Biochemist: A tyrosine sits on a helix near the middle of this site, with methionines close by. It belongs to our target, a carboxymuconolactone decarboxylase-like domain-containing protein from Clostridia, and the binder is an antibody Fv.

The target sequence is: MDFKEMMENFKKENGEIPKPLELLGQLDESLVVNHMTDMMFTYSKEAIPQKYKVLIALSAAIALGSQPCILNYTMRAKMAGASVQEIMEAFAIAKFSKAGTTLSSSLPALEWLVNNK

The starting design is: VH: QVQLKESGPGLVAPSQSLSITCTVSGFELKYYSIHWVRQPPGKGLEWLGVILTDGSTYYNSALMSRLSINRDNSKSQVFLKLNSLQTDDTAIYYCARPKFNLPSSLAYWGQGTLVTVSA VL: DIQMTQSPASLSASVGETVTITCRASENIEANLAWYQHKQGKSPQLLVYNAEFLAEGVPSRFSGSGSGTQFSLKINSLQPEDFGSYYCQHEEDHRFTFGGGTKLEIK

The predicted pose of the binder on its target:
């Protein structure tokens, strides 16, 4: 499937193209085609129901700190049938995972302090 | 353009088997589940089953002993087989595809093919 | 197995009126409900998914609402092209269940 067909199909199913993909397509269509192919492969997996797949993506976006992705995946989670309570649990899990990473990343500093009191 | 088209036998005798082929175009079949739905004359829509991207199948419990669904991604085709036909299997048969990332509803439908089961 | 009960079974209304069709689930299905239009001689068309979201290209005079066990499809300012049958549908574990349908006739 070529770049134009992919973009037309994406617009028809989703309404609009994300700005980063639109701009990247003006610079290198092949990078967009590869990205979209990976997206289709990733989201065609069916072991996890769609609602929870979007909640996982939301948690990853929160942990990575991408505001546009957080908003987009929050909206998508609602469209996939997630409740506000389920979305808040995904937020809580992502927040705690990031807090745990902060502890782990601090390990050398904590070890040094323990050994240099 | 996304298209699905059913091809079936038209008229089939009771006790025989029904085979219908759904041929798709405008999308890569390997990324999508395909559902089968029928409508008997004067009745509502009846879900028959689904085949997932990994080949797993789920069937209407009332029909599961007689029904099989298979896919050939390389040919862009999905196949419905219904054994031991009865006259109440007369219906318009549809194949349908969900919207990408929204597998709980069916956004694209074939035109349907009428199958009449009559002696 | 979850049963989907639609009401009314048939309905007559005039162009310009507002109509509401309901679907009841035998148990809590949260928001996992879709609505379809099926006109004679045509294929079914998805109108609403997950109770409230319009499918692409569906006119804004259609709206879905509800959660739990009670769901509604509302058609504002009814048009001649809106006649036909309407079906609700639920999905659980890849299995679909359709409601019995509502036939809408335009006077």
């Amino acid at each position: 499937m070529d770049f134009k067909e992919m973009m037309e199909n994406f617009k028809k199913e989703n309404g609009e193209i994300p700005k980063p993909l639109e701009l990247l397509g003006q610079l290198d269509e092949s990078l967009v085609v590869n990205h979209m192919t990976d997206m289709m492969f990733t989201y065609s997996k069916e072991a996890i129901p769609q609602k929870y797949k979007v909640l996982i993506a939301l948690s990853a976006a929160i942990a990575l700190g991408s505001q546009p992705c957080i908003l987009n995946y929050t909206m998508r989670a609602k469209m996939a049938g997630a409740s506000v309570q389920e979305i808040m649990e995904a937020f809580a899990i992502a927040k705690f995972s990031k807090a745990g990473t902060t502890l782990s990343s601090s390990l050398p500093a904590l070890e040094w302090l323990v050994n240099n009191k | 353009q996304v298209q699905l088209k059913e091809s079936g036998p038209g008229l089939v005798a009771p006790s025989q088997s029904l085979s219908i082929t759904c041929t798709v175009s405008g999308f890569e079949l390997k990324y999508y589940s395909i559902h089968w739905v029928r409508q008997p004359p004067g009745k509502g829509l009846e879900w028959l089953g689904v085949i997932l991207t990994d080949g797993s199948t789920y069937y209407n419990s009332a029909l599961m002993s007689r029904l099989s669904i298979n896919r050939d991604n390389s040919k862009s085709q999905v196949f419905l087989k219904l054994n031991s036909l009865q006259t109440d299997d007369t219906a318009i048969y549809y194949c349908a595809r969900p919207k990408f990332n929204l597998p709980s509803s069916l956004a694209y439908w074939g035109q349907g093919t009428l199958v009449t089961v009559s002696a | 197995d979850i049963q989907m009960t639609q009401s009314p079974a048939s309905l007559s209304a005039s162009v310009g009126e507002t109509v509401t069709i309901t679907c009841r689930a035998s148990e809590n299905i949260e928001a996992n409900l879709a609505w379809y239009q099926h006109k004679q001689g045509k294929s079914p068309q998805l109108l609403v998914y997950n109770a409230e979201f319009l499918a692409e290209g569906v006119p804004s005079r259609f709206s879905g609402s509800g959660s739990g066990t009670q769901f509604s499809l509302k058609i504002n300012s009814l048009q001649p092209e809106d006649f036909g049958s309407y079906y609700c549908q639920h999905e659980e574990d890849h299995r679909f269940t359709f409601g019995g349908g509502t036939k809408l006739e335009i006077k």

Structural biologist: That tyrosine is the target's Y43. Numbering runs sequentially along each chain, and binder residues carry VH or VL. Every complex here is a computed model, and every binding outcome is a prediction rather than a measurement.

Biochemist: In CDR-H3, VH N101 rests against Y43 and makes a backbone hydrogen bond to the target's Q50. What is the expected outcome of VH N101L?

Structural biologist: Probably unchanged binding, so the starting design stays. Leucine still meets Y43 but loses the bond to Q50, and any hydrophobic gain may simply offset that loss.

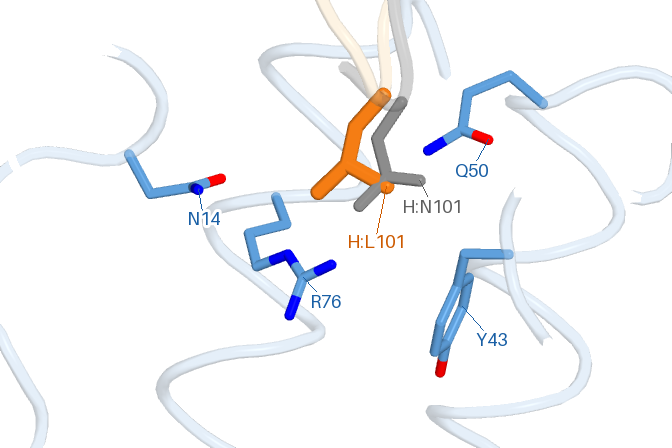
VH N101L near the target's N14, Y43, Q50 and R76, with the old side chain gray, the new one orange and target residues blue. These views use one predicted model apiece and draw its polar contacts as dashes; a bond that most other predictions lack is treated as absent in the text.

Biochemist: VH Y31 in CDR-H1 lies against the target's M40, F41 and S44. In CDR-L2, VL N50 hydrogen-bonds to the backbone of M79, and VL F53 covers K78 and M79. Would VH Y31L with VL N50L and VL F53W compromise the hold?

Structural biologist: Yes, the predicted hold is far weaker. The model finds no reliable placement for the binder, so there are no new contacts to read and no single substitution to blame.

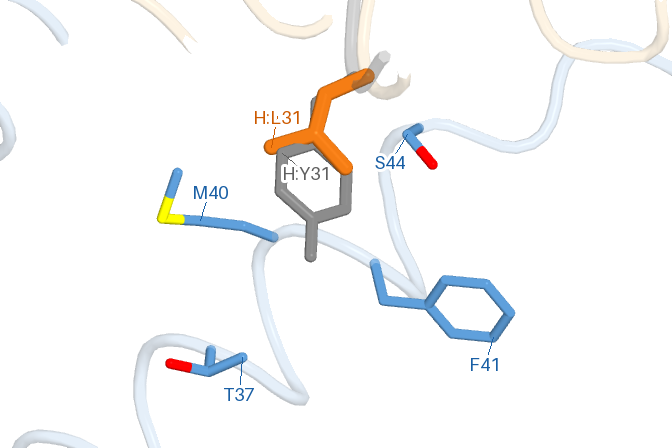
VH Y31L beside the target's T37, M40, F41 and S44.

Biochemist: VH P103 touches Q50. Does VH P103D, together with VL N50V at that bond to M79, make a better or worse binder?

Structural biologist: A worse one, by prediction. Aspartate only grazes Q50, while valine meets the target's A80 and G81 but cannot hydrogen-bond through its side chain. Either loss could be responsible.

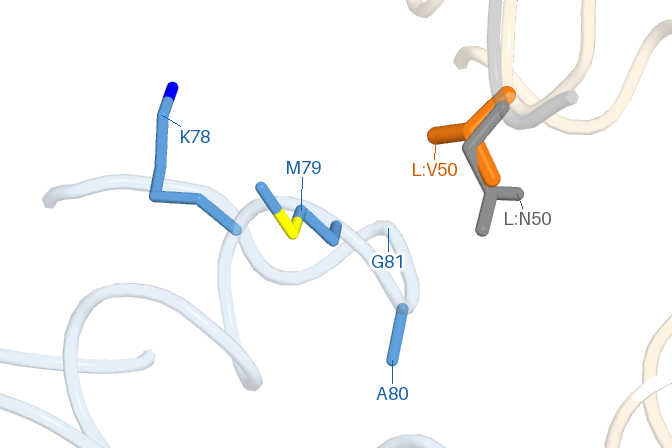
VL N50V with the target's K78, M79, A80 and G81.

Biochemist: VL E56 in CDR-L2 just brushes the target's K12. Would you expect VL E56R to help engagement?

Structural biologist: No, predicted engagement seems unaffected. Arginine reaches the target's N14, but this position appears too peripheral for even a charge reversal to matter.

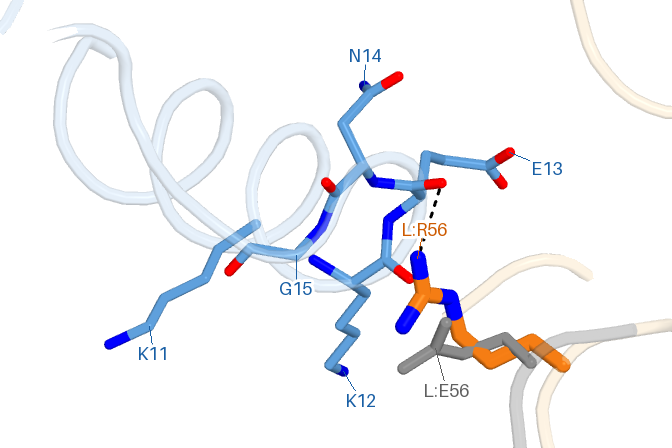
VL E56R alongside the target's K11 through G15.

Biochemist: VH K99 lies along the target's E13 and hydrogen-bonds to its backbone. How do you rate VH K99R?

Structural biologist: Neutral, most likely. Arginine keeps the same contacts, suggesting that either long, basic side chain serves. VH E28 also picks up the target's M1, to no evident benefit.

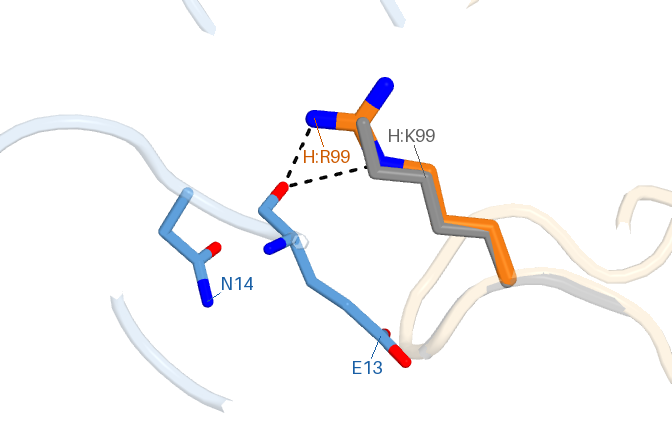
VH K99R next to the target's E13 and N14.

Biochemist: Back to VH Y31, over M40, F41 and S44. What outcome is expected from VH Y31F alone?

Structural biologist: Probably unchanged binding. Phenylalanine covers the same patch, so the hydroxyl looks dispensable. We still have the starting design.

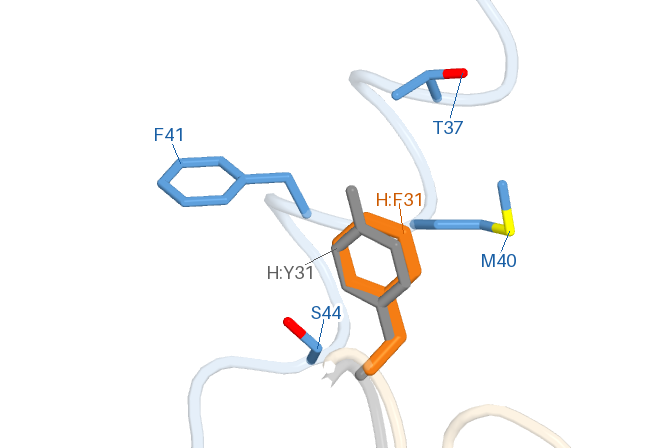
VH Y31F facing the target's T37, M40, F41 and S44.

Biochemist: Another candidate combines VH Y31L, K99Y and N101T, changing the residues against the M40 patch, E13 and Y43 respectively. Would that compromise the hold?

Structural biologist: Yes, and severely, in the prediction. Again no trustworthy complex emerges. Both such candidates contain VH Y31L, which hints that the ring matters, but other substitutions accompany it each time.

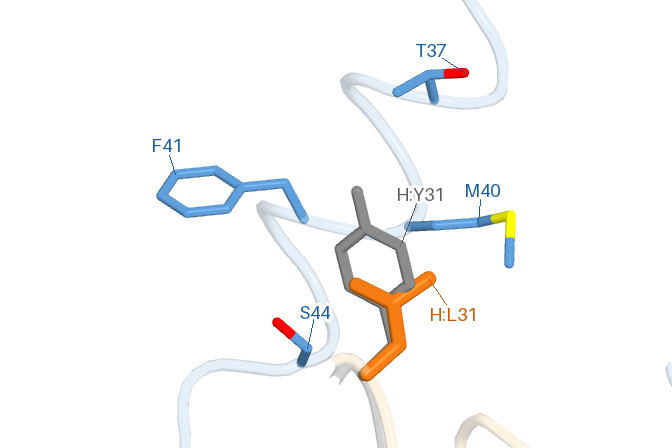
VH Y31L shown with the target's T37, M40, F41 and S44.

Biochemist: Take VH N101 again, with its contacts to Y43 and Q50. Is VH N101F a better or worse binder?

Structural biologist: It is predicted to be better, and becomes the best design so far. The ring keeps Y43 and also reaches the target's N14, M39 and R76, while VH F100 gains S44. The bond to Q50 goes, as it does with leucine, but the broader aromatic face probably fills enough space to outweigh that.

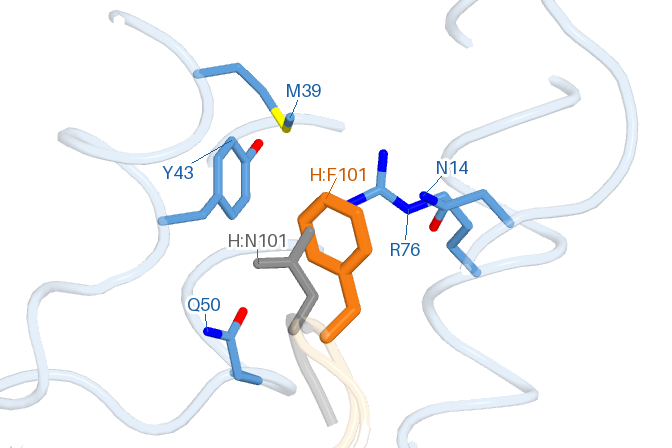
VH N101F among the target's N14, M39, Y43, Q50 and R76.

Biochemist: On that design, VH G26 in CDR-H1 makes a backbone hydrogen bond to the target's N9. Should VH G26L help engagement?

Structural biologist: No, modelled engagement is about the same, and glycine stays. The backbone bond survives, but the leucine side chain finds no partner.

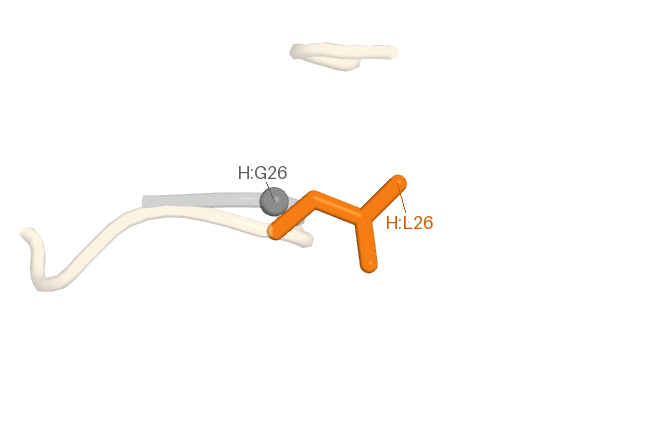
VH G26L, with no target residue close enough to be drawn.

Biochemist: VH F100 contacts M39, M40, Y43 and S44, with a backbone bond to E13. VH L102 skims M79 and A80, and VH P103 touches Q50. Rate VH F100L, L102I and P103K together.

Structural biologist: Beneficial, most likely, and this is now the best design so far. Leucine keeps E13, M40 and Y43, isoleucine remains marginal, and lysine hydrogen-bonds to the backbone of Y43. VH F101 gains a backbone bond to Q50, and VH Y108 bonds to E13. An unfavorable approach of VH D54 to the target's E46 disappears, as does the packing of VH T53 there. The loop may be better seated, but the credit belongs to the whole set.

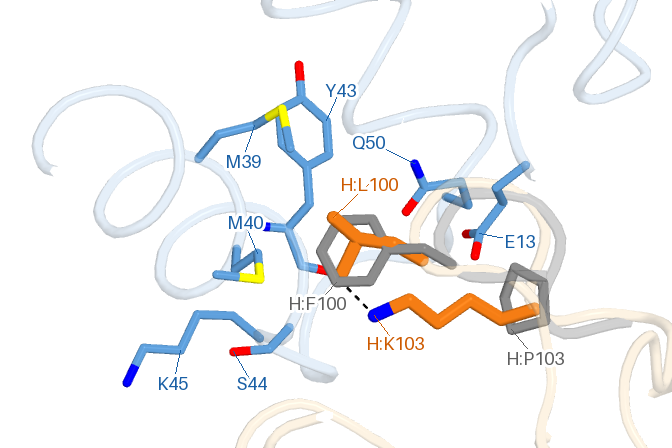
VH F100L and P103K with the target's E13, M39, M40, Y43, S44, K45 and Q50.

Biochemist: VL A31 in CDR-L1 has no consistent contact with the target. What do you expect of VL A31V?

Structural biologist: Probably improved binding, so valine is carried forward. It reaches G81 in a target loop. Glycine leaves its backbone exposed, and a slightly larger nonpolar group plausibly closes the gap.

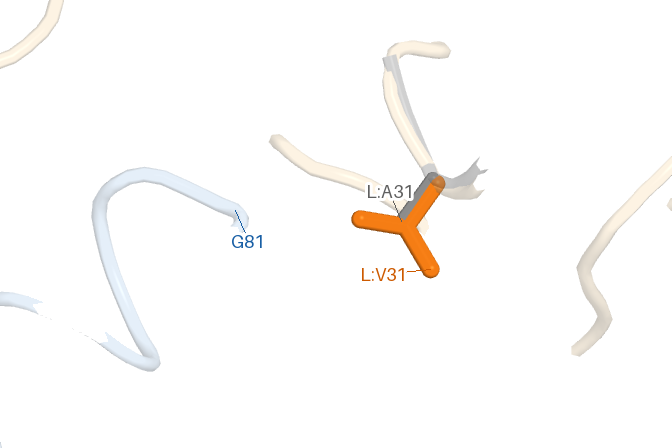
VL A31V opposite the target's G81.

Biochemist: VH F101 spans N14, M39, Y43 and R76, VH Y108 bonds to E13, and VL F53 covers K78 and M79. Would VH F101L, VH Y108Q and VL F53Y compromise the hold?

Structural biologist: Yes, they likely weaken it, and none is kept. Leucine retains only Y43 and glutamine lets go of E13, although VH L100 gains S44. The VL tyrosine keeps the old contacts. I suspect the VH losses, given the earlier advantage of phenylalanine at 101, but this candidate cannot separate them.

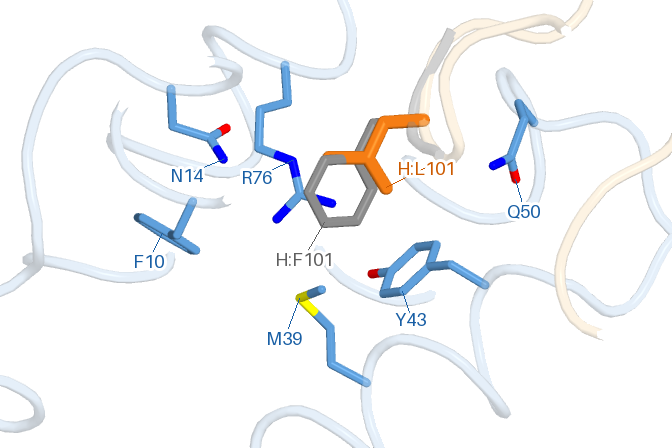
VH F101L amid the target's F10, N14, M39, Y43, Q50 and R76.

Biochemist: VH G26 has its backbone bond to N9, and VH S33 hardly reaches E46. Better or worse with VH G26S and S33T?

Structural biologist: Better, by prediction, giving a new best design so far. Serine keeps N9 and adds a hydrogen bond to the target's E5, which leucine could not offer. Threonine still only grazes E46. Meanwhile VH K103 forms a salt bridge with E46, though it also nears the target's like-charged K53, and the backbone bond to Q50 passes from VH F101 to L100. The new polar contacts may explain the gain, but neither substitution is tested alone.

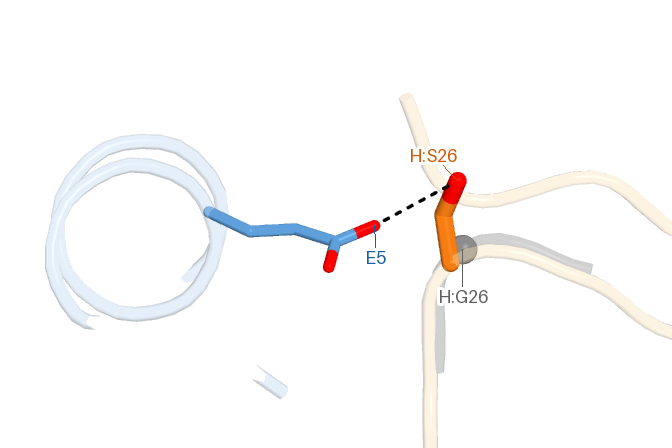
VH G26S near the target's E5.

Biochemist: VL N50 now hydrogen-bonds to the backbones of M79 and A80 and touches G81. Would you expect VL N50Y to help engagement?

Structural biologist: No, it should hinder it greatly. Tyrosine lies across that stretch and keeps the A80 bond, but loses the one to M79. The VL E30 salt bridge to the target's K51 also goes, along with VH I102 against A80 and the VH T53 backbone bond to E46. Such scattered losses suggest that the bulky ring shifts the whole binder.

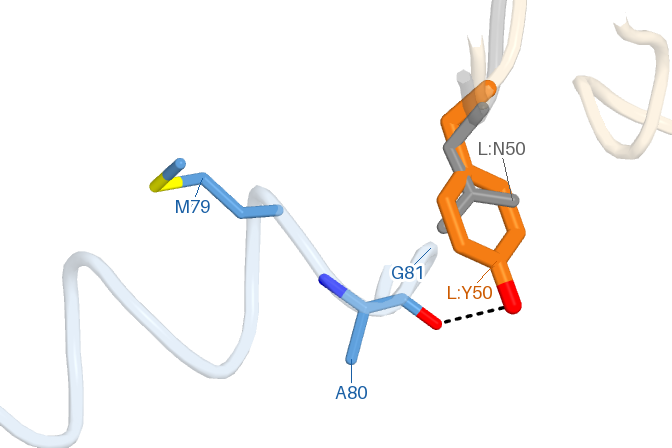
VL N50Y against the target's M79, A80 and G81.

Biochemist: VH I102 rests on A80, and VL N50 holds that same stretch of backbone. Rate VH I102Y with VL N50H.

Structural biologist: Harmful, most likely. Histidine preserves the backbone bonds and adds packing, while tyrosine has no lasting target contact. The lost contact with A80 or crowding by histidine could each contribute.

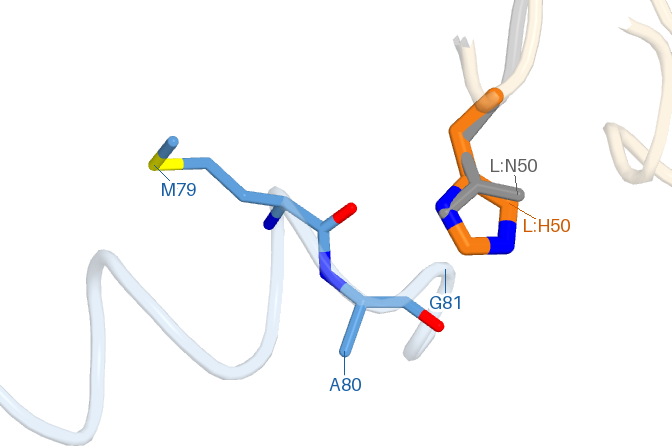
VL N50H beside the target's M79, A80 and G81.

Biochemist: Which design is best overall?

Structural biologist: The one carrying VH G26S, S33T, F100L, N101F, L102I and P103K with VL A31V. Its predicted binding is far better than that of the starting design, and its interface is modelled with confidence.

Its sequence is: VH: QVQLKESGPGLVAPSQSLSITCTVSSFELKYYTIHWVRQPPGKGLEWLGVILTDGSTYYNSALMSRLSINRDNSKSQVFLKLNSLQTDDTAIYYCARPKLFIKSSLAYWGQGTLVTVSA VL: DIQMTQSPASLSASVGETVTITCRASENIEVNLAWYQHKQGKSPQLLVYNAEFLAEGVPSRFSGSGSGTQFSLKINSLQPEDFGSYYCQHEEDHRFTFGGGTKLEIK

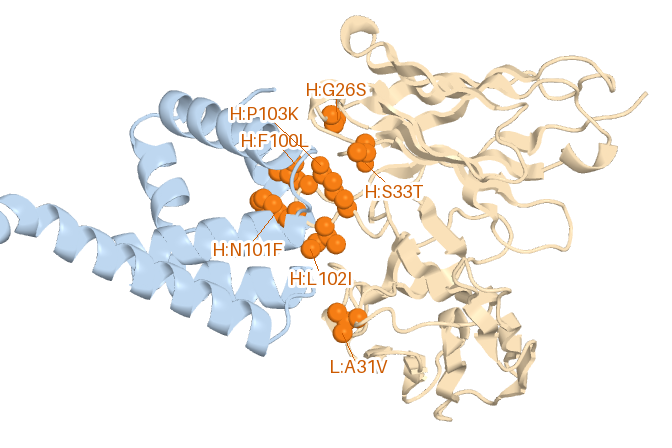
The whole final complex, with the target pale blue, the binder pale orange and side chains that differ from the start as orange spheres.

Biochemist: What does this target want from a binder?

Structural biologist: The predictions favor nonpolar coverage around M39, M40 and Y43: phenylalanine at VH 101, leucine beside it at VH 100, and tyrosine or phenylalanine at VH 31. Polar contacts surround that core. VH R97, K99 and Y108 hold E13, VH T53 and K103 engage E46, VH S26 reaches E5, and VL E30 pairs with K51, though most are not tested singly.

Around M79 to G81, the models favor compact residues, with asparagine bonding to the backbone from VL 50, valine at VL 31 and isoleucine at VH 102, while VL Y49 and F53 cover M79. They argue against a bulky ring at VL 50, where every replacement appears in a poorer candidate, and against giving up the ring at VH 101 or, less certainly, VH 31.